Mutating a minibinder against an E3 ubiquitin-protein ligase

The target is an E3 ubiquitin-protein ligase from Anguilliformes, possibly a single domain of it: MGTIHHKEKWDCNQYLNGKGPPAREETSYGGGMAEAIKKEVGIVGDQPDGEMKWTSLPRSLPSHLHCGTIEIEYSFKNGIQTEKHPKPGKPFTGLRATAYLPDDLEGNELLTLLKRAFDQRLTFTVASGSGGLEAVTWSDIPHCTGFNNLDPHYQKMVKQVLKSKGID

The starting minibinder is: SNSTEFLLALSKLYDDYLARVKKADKKGREKLMEEYKREAEKLKKKYGADEDDDAVEKAILYALAVFEALQQ

Structure prediction before any mutation:
């Protein structure tokens, strides 16, 4: 875990445009330009069933020494693609992913917005990976997935992305 | 683990049969669908002991429905 001694600038967040660890779709999200995902009551995206949890850490992000850290854990089990996905009936592999926010006023505001995005099935998708097996992958909502300096543009950018999805 | 090996094997089987079904006429498609079911069940026995039997059965049936719909 990073310490206060390891001070770096604001350029730690590398998961912009929904590019997640380890691999993500590089270009536009979802591939198709048409509405491939049909709206259900309260469901917008094609994210499979999964779980989002968070906890407070006493340690600070290097860029936010005044507060602790919110650690978000996303988890998805292996599953089977549905009609909302590229190849209905084909398996996909699950994912466990971690993201971080500062435990201050703005970080907790973002947590609330990210929870709403998760509940609307917008945070992850199922996409082709190498080797012909689809996997749960990050969509286009940026996350800070390293315990590093938070990009100073991250909070504004993620709010803009979320606002474009009707989450504000 | 056996679960991961099962999912990979079933995924490859799906892609193989999808490609073959797209090229087949109606009789060929029906034969390929029967083969897919048998091969998927072999994979389930070989690797899928820890999988939820209902979920795997639904996955097989779902894939068969997709294959049937491709040649209208």
């Amino acid at each position: 875990m990073g310490t206060i001694h390891h001070k770096e600038k604001w350029d730690c967040n590398q998961y912009l445009n929904g590019k997640g660890p380890p691999a993500r779709e590089e270009t536009s999200y979802g591939g198709g330009m048409a509405e491939a995902i049909k709206k259900e009551v309260g469901i917008v995206g094609d994210q499979p069933d999964g779980e989002m949890k968070w906890t407070s850490l006493p340690r600070s992000l290097p860029s936010h020494l005044h507060c602790g850290t919110i650690e978000i854990e996303y988890s998805f089990k292996n599953g089977i693609q549905t009609e909302k996905h590229p190849k209905p009936g084909k398996p996909f592999t699950g994912l466990r992913a971690t993201a971080y926010l500062p435990d201050d006023l703005e970080g907790n505001e973002l947590l609330t917005l990210l929870k709403r995005a998760f509940d609307q099935r917008l945070t992850f998708t199922v996409a082709s990976g190498s080797g012909g097996l689809e996997a749960v992958t990050w969509s286009d909502i940026p996350h800070c997935t390293g315990f590093n300096n938070l990009d100073p543009h991250y909070q504004k950018m993620v709010k803009q992305v979320l606002k474009s999805k009707g989450i504000d | 683990s056996n679960s991961t090996e099962f999912l990979l094997a079933l995924s490859k089987l799906y892609d193989d049969y999808l490609a073959r079904v797209k090229k087949a006429d109606k009789k060929g498609r029906e034969k390929l669908m029967e083969e897919y079911k048998r091969e998927a069940e072999k994979l389930k026995k070989k690797y899928g002991a820890d999988e939820d039997d209902d979920a795997v059965e639904k996955a097989i049936l779902y894939a068969l429905a997709v294959f049937e719909a491709l040649q209208q």

All structures and binding effects here are computed predictions, and experiments might show something different.

Carrying A59V, the binder is predicted to bind far more weakly than its parent, the starting design. A59 sits on the binder's third helix and rests against I80, a strand residue of the target. With valine there, the binder has no reliable placement. The likely trouble is space, since a branched side chain may not fit where a methyl group does. Alanine stays.

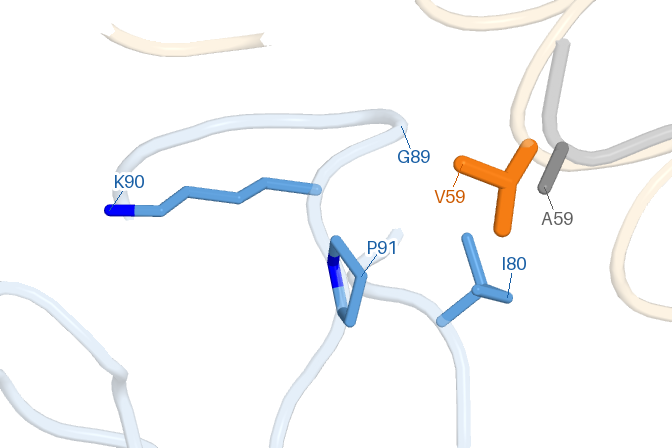
A59V laid onto the parent's pose near target I80, G89, K90 and P91, with the old side chain gray, the new one orange and target residues blue. These views use one predicted model apiece and draw its polar contacts as dashes; the text goes by what most predictions agree on, which may be fewer bonds.

The binder is next modified through T4M, L8Q, A55L and Y62A, and its predicted affinity rises. On the first helix, M4 reaches target T93, where threonine made no lasting contact, and Q8 stays against target L133 while adding a hydrogen bond to the backbone of G131. On the third helix, L55 gains contact with target N78, G79 and I80. Y62A gives up hydrogen bonds to target E83 and packing against T82 and P88, leaving an alanine that only grazes the surface.

The pose shifts, so that binder L7 gains target T93 and L133 and binder K58 meets target I80, while binder L10 and Y14 lose some packing. The new contacts seem to outweigh the lost ones, though no single mutation can take the credit. This variant becomes the parent.

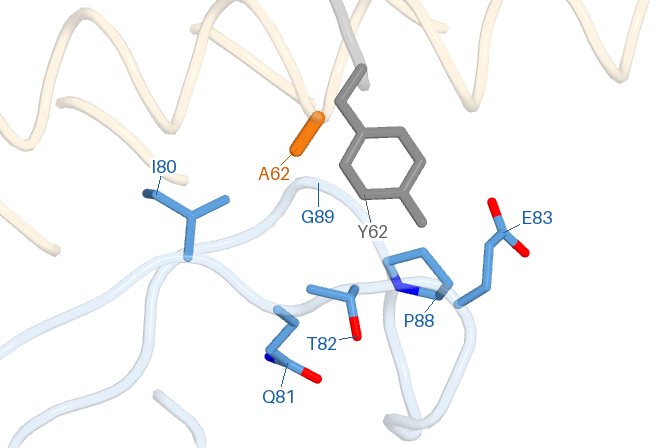
Y62A, shown with target I80, Q81, T82, E83, P88 and G89.

If the binder acquires L7A, Y14W, E51K and V66T, the complex is expected to be much less stable. Binder L7 spans target N78, P91, T93 and L133, whereas alanine reaches only P91. W14 still lies against target G89 and K90 but lacks the tyrosine's hydrogen bond to the P88 backbone. K51 and T66 lose touch with the target, and the pose moves, bringing binder D52 to target N78. Shortening L7 is a plausible cause, though it is not isolated here. The parent is kept.

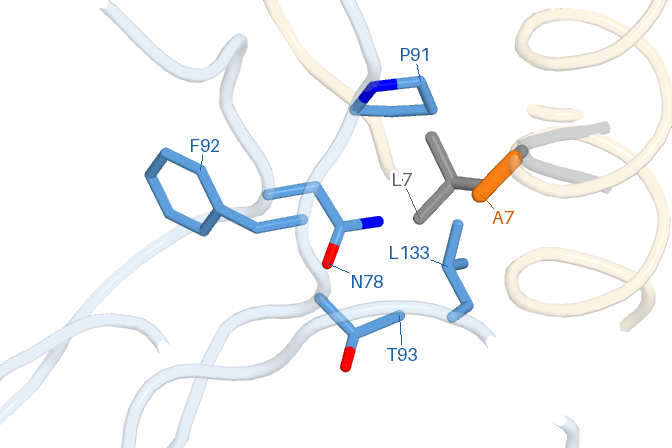
L7A, shown with target N78, P91, F92, T93 and L133.

The variant with K37L, D52M, D53S and V66Q has a far looser predicted grip than the parent, and no dependable pose. The old contacts explain little: binder V66 leans on target P88, binder D53 brushes target K77, and the other two have no steady partner. Trading charges for exposed hydrophobic groups might disturb the binder itself. None of these mutations is kept.

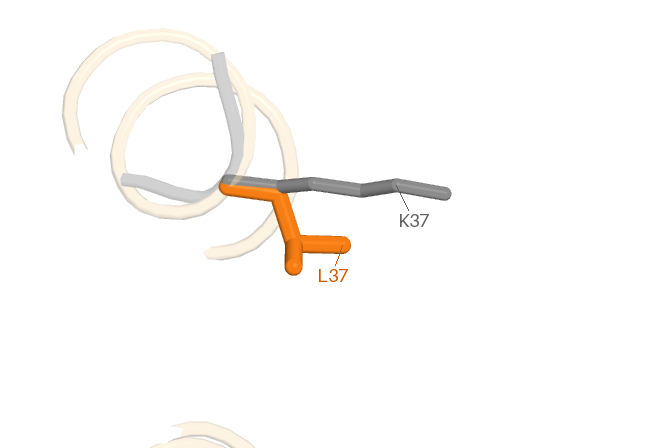
K37L laid onto the parent's pose, with no target residue near enough to draw.

With L7Y, S11M, A59M and V66W, the binder is severely impaired in modelled binding and cannot be placed with confidence. In the parent, S11 on the first helix hydrogen-bonds to target K90 through both backbone and side chain, and lies against P91. Methionine removes its hydroxyl and adds bulk. The other mutations also enlarge side chains that already meet the target, so crowding is a reasonable reading. The parent stands.

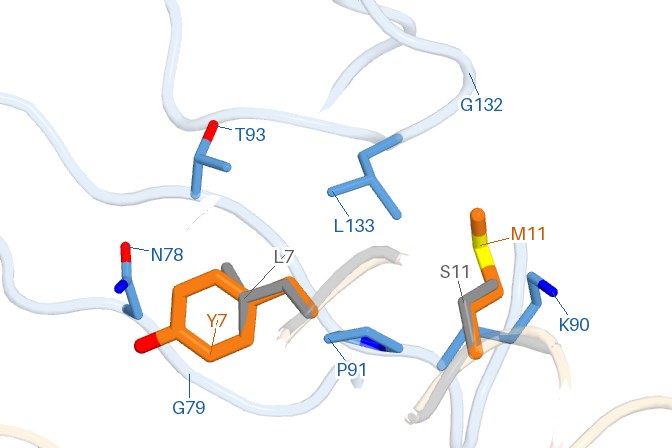
L7Y and S11M laid onto the parent's pose, with target residues including N78, K90, P91, T93 and L133.

N2R alone modifies the binder, and its computed affinity falls steeply. N2, at the start of the first helix, has no persistent contact with the target, yet the arginine variant has no trustworthy pose. The contacts do not explain this result. Asparagine is retained.

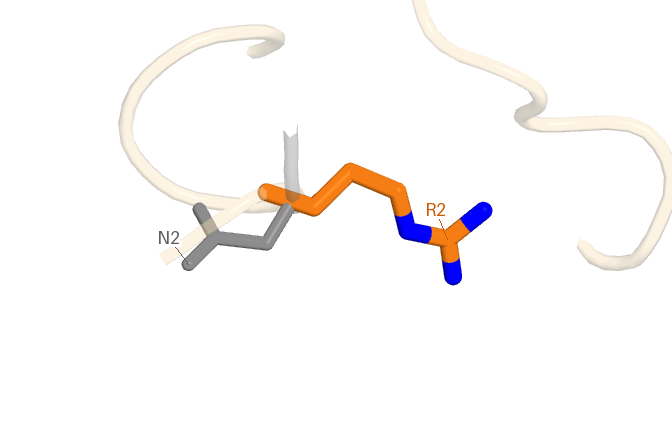
N2R laid onto the parent's pose, with no target residue within drawing range.

Assuming the binder takes on L32V, K58Q, I60M and V66R, the complex is predicted to be more stable. Q58 preserves the lysine's packing against target I80 and adds a hydrogen bond to that residue's backbone, a natural pairing between an amide and an accessible strand. R66 only skims target P88, where valine sat more closely, and V32 and M60 make no regular contact. The new hydrogen bond is the most visible gain, but its share cannot be separated here. All four mutations pass into the new parent.

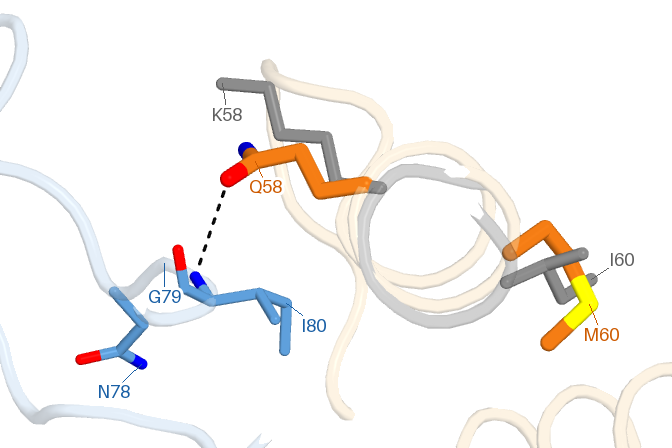
K58Q and I60M, shown with target N78, G79 and I80.

The Q8L, K37I, D52M and M60I variant's hold on the target is modelled as much looser than the parent's, with no settled placement. Leucine cannot make the side-chain hydrogen bond from binder Q8 to the backbone of target G131, and the other three positions have no steady contacts to lose. However, the starting design found a pose with both L8 and I60, so the hydrophobic replacements at binder K37 and D52 may share the blame. The variant is dropped.

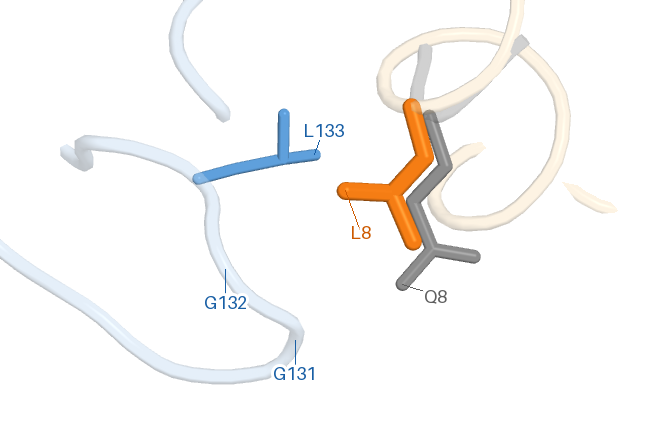
Q8L laid onto the parent's pose beside target G131, G132 and L133.

Bearing S3L, S11Y, Y14L and A62T, the binder is predicted to bind far less well than the parent, and its position becomes uncertain. In the parent, S3 hydrogen-bonds to target N78, S11 does so to target K90, and Y14 covers target G89 and K90. The mutations replace both small serines with bulky groups, remove the ring at position 14 and add a branch at the lightly touching position 62. Lost hydrogen bonds and poorer fit could both contribute. The parent is unchanged.

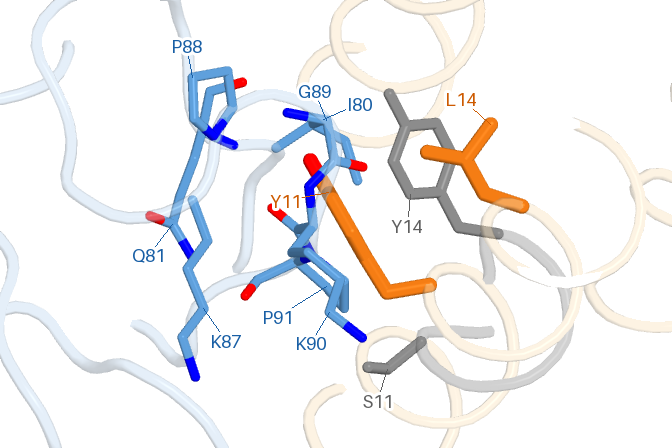
S11Y and Y14L laid onto the parent's pose near target I80, Q81 and K87 through P91.

Through Q58K the binder regains its original lysine, and its predicted affinity holds about steady. The hydrogen bond to the backbone of target I80 disappears, but packing against I80 remains, and binder D52 now meets target N78. So that hydrogen bond looks dispensable, or else the new contact compensates, and K58Q alone probably does not account for the earlier gain. The parent keeps Q58.

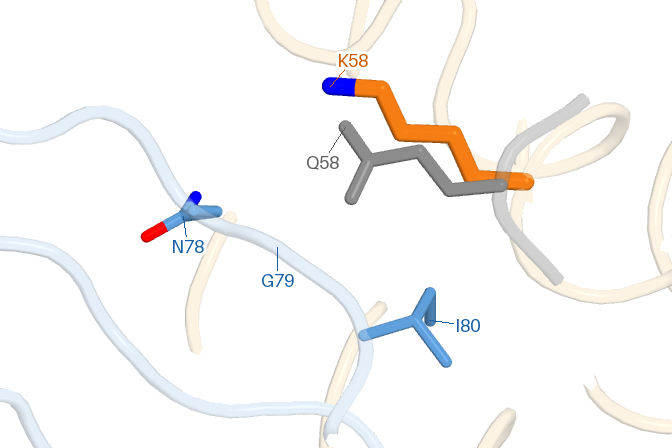
Q58K, shown with target N78, G79 and I80.

Should the binder acquire M4I, L55A, L64M and R66A, the modelled complex will be far less stable. I4 only brushes target T93 and L133, and A55 keeps just a glancing contact with target I80, where leucine covered G79 and I80. A66 settles against target P88, while M64 stays out of the interface. The pose shifts: binder Y14 and D15 engage target K87, but binder L7 loses target T93 and L133, and binder Q8 loses its hydrogen bond. This resembles the starting arrangement, suggesting that positions 4 and 55 help hold the newer one. These mutations are discarded.

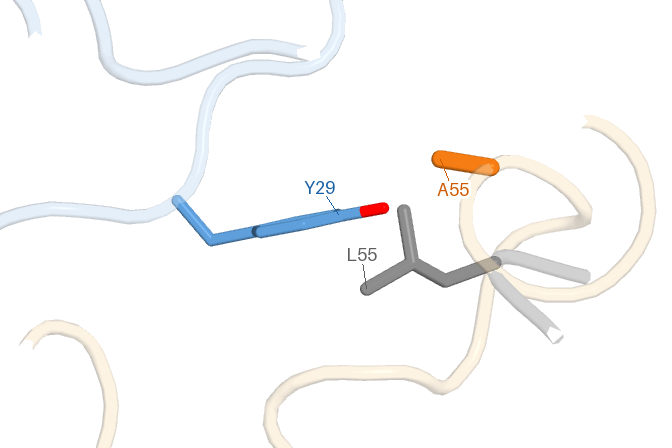
L55A, with the parent laid onto the variant's pose and target Y29 drawn.

The L55V variant's predicted grip on the target is tighter than the parent's. Valine keeps the contact with target I80 and exchanges G79 for N78. Elsewhere, binder L10 comes against target P91, and binder D52, in the loop before the third helix, meets target N78. A shorter hydrophobic side chain may let the neighbouring parts of the binder seat more closely while still covering I80. As a lone mutation it earns the credit, and this variant becomes the parent.

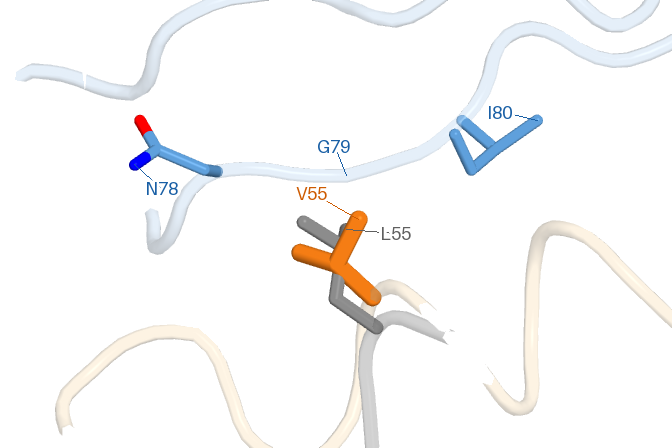
L55V, shown with target N78, G79 and I80.

Carrying R66K, the binder is essentially unchanged in computed binding. In this parent R66 has no sustained contact with the target, and lysine makes none either. Exchanging one long, positive side chain for another outside the interface would be expected to matter little. Arginine stays.

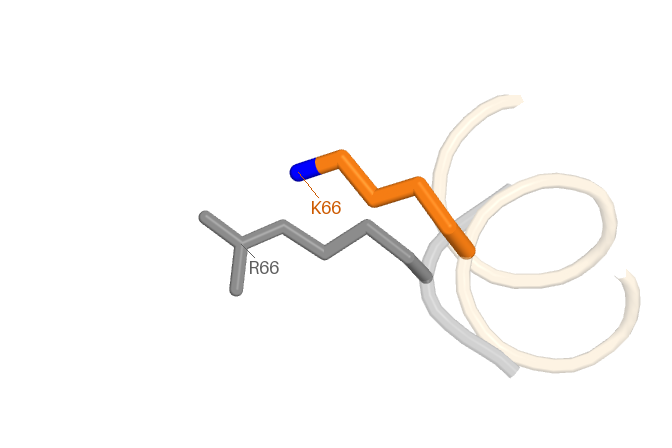
R66K, with the parent laid onto the variant's pose and no target residue close enough to show.

When M4L, L7V, Y14M and D52E modify the binder, its predicted affinity drops sharply and no convincing pose remains. The substitutions look fairly mild, but each alters a contact. Binder M4 lies against target T93, binder L7 spans the patch around target P91, binder Y14 covers target G89 and K90, and binder D52 hydrogen-bonds to target N78. Keeping hydrophobicity or charge is apparently not enough when length and shape change. The parent is retained.

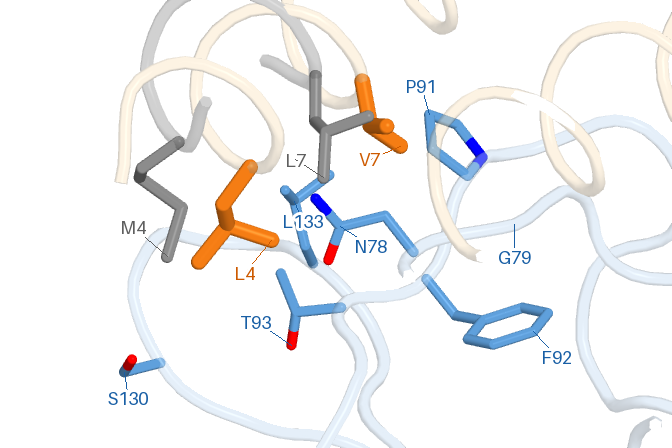
L7V and M4L laid onto the parent's pose, with target residues including N78, P91, T93 and L133.

Given L7T, L10E, D52T and R66A, the complex is expected to be much less stable, and its geometry is unresolved. Binder L7 and L10 both lie against the ring of target P91, so a small polar residue and a carboxylate probably suit that surface poorly. Threonine may also fail to reproduce the hydrogen bond from binder D52 to target N78, whereas binder R66 has no stable contact to lose. Nothing is carried forward.

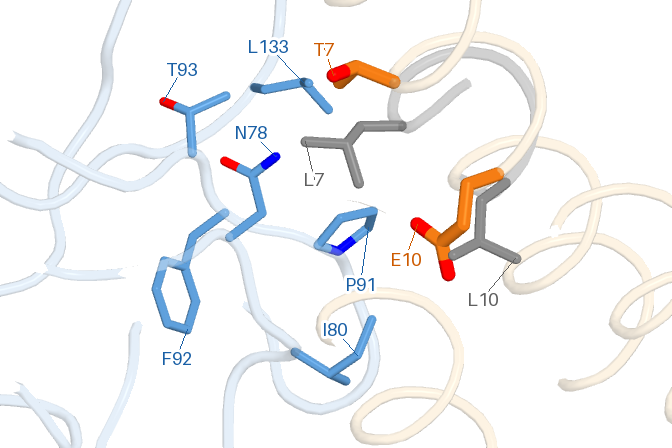
L7T and L10E laid onto the parent's pose near target N78, I80, P91, F92, T93 and L133.

The variant with L7N, D15T, D52E and Q58R is predicted to grip far more loosely than the parent, and it cannot be positioned reliably. L7N puts a polar amide against target P91 and L133, and D15T removes the charge that forms a salt bridge with target K90. The other two mutations alter the hydrogen-bond partners of target N78 and I80. Any of these could contribute, and the parent remains.

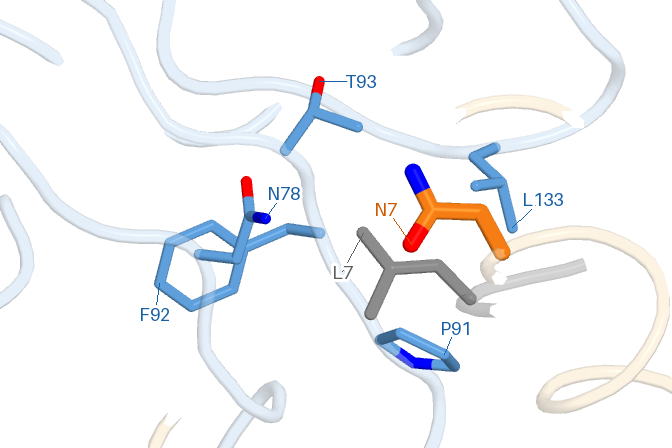
L7N laid onto the parent's pose among target N78, P91, F92, T93 and L133.

With L7R alone, the binder is greatly impaired in predicted binding relative to the parent, and no credible pose emerges. Leucine fits among target N78, P91, T93 and L133, where a long, charged arginine is probably hard to bury. Changing this one position is thus enough to undo the modelled complex, which supports, without proving, a role for it in the other variants that lost L7. Leucine is kept.

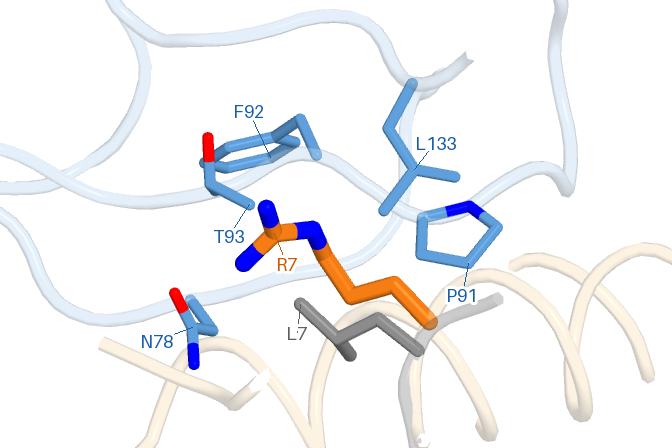
L7R laid onto the parent's pose among target N78, P91, F92, T93 and L133.

The best design is the one produced by L55V. It differs from the start by T4M, L8Q, L32V, A55V, K58Q, I60M, Y62A and V66R, and is predicted to bind far better, with a confidently modelled interface.

Its sequence is: SNSMEFLQALSKLYDDYLARVKKADKKGREKVMEEYKREAEKLKKKYGADEDDDVVEQAMLAALARFEALQQ

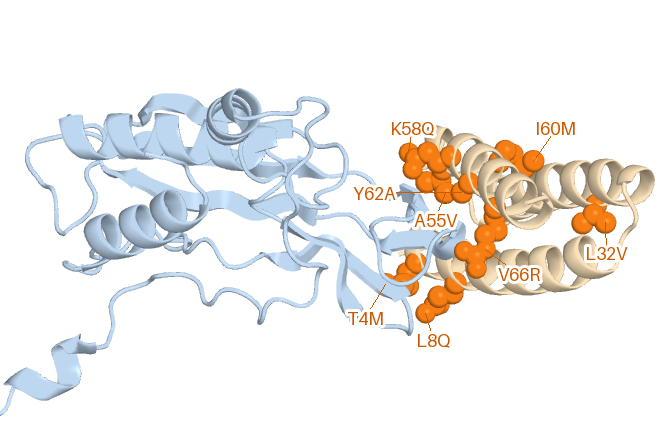
The final complex, with the target pale blue, the binder pale orange and side chains that differ from the start as orange spheres.

The predictions favor a binder whose first helix is anchored by leucine at position 7, against target N78, P91, T93 and L133. Around it, the favored design has methionine at 4 for target T93, leucine at 10 for P91, tyrosine at 14 over G89 and K90, and glutamine at 8 for the G131 backbone. A small hydroxyl at 11 and a carboxylate at 15 partner target K90, and aspartate at 52 partners N78. These supporting positions were only changed in groups, so their individual preferences are less certain.

On the third helix, the predictions favor compact hydrophobic side chains against target I80, with valine over leucine at 55 and alanine over valine at 59. Glutamine and lysine serve about equally at 58, as do arginine and lysine at 66. They argue against replacing binder L7, adding bulk at 11 or 59, or putting a charge against target P91. Positions outside the interface also need care, since N2R alone is enough to lose the predicted complex.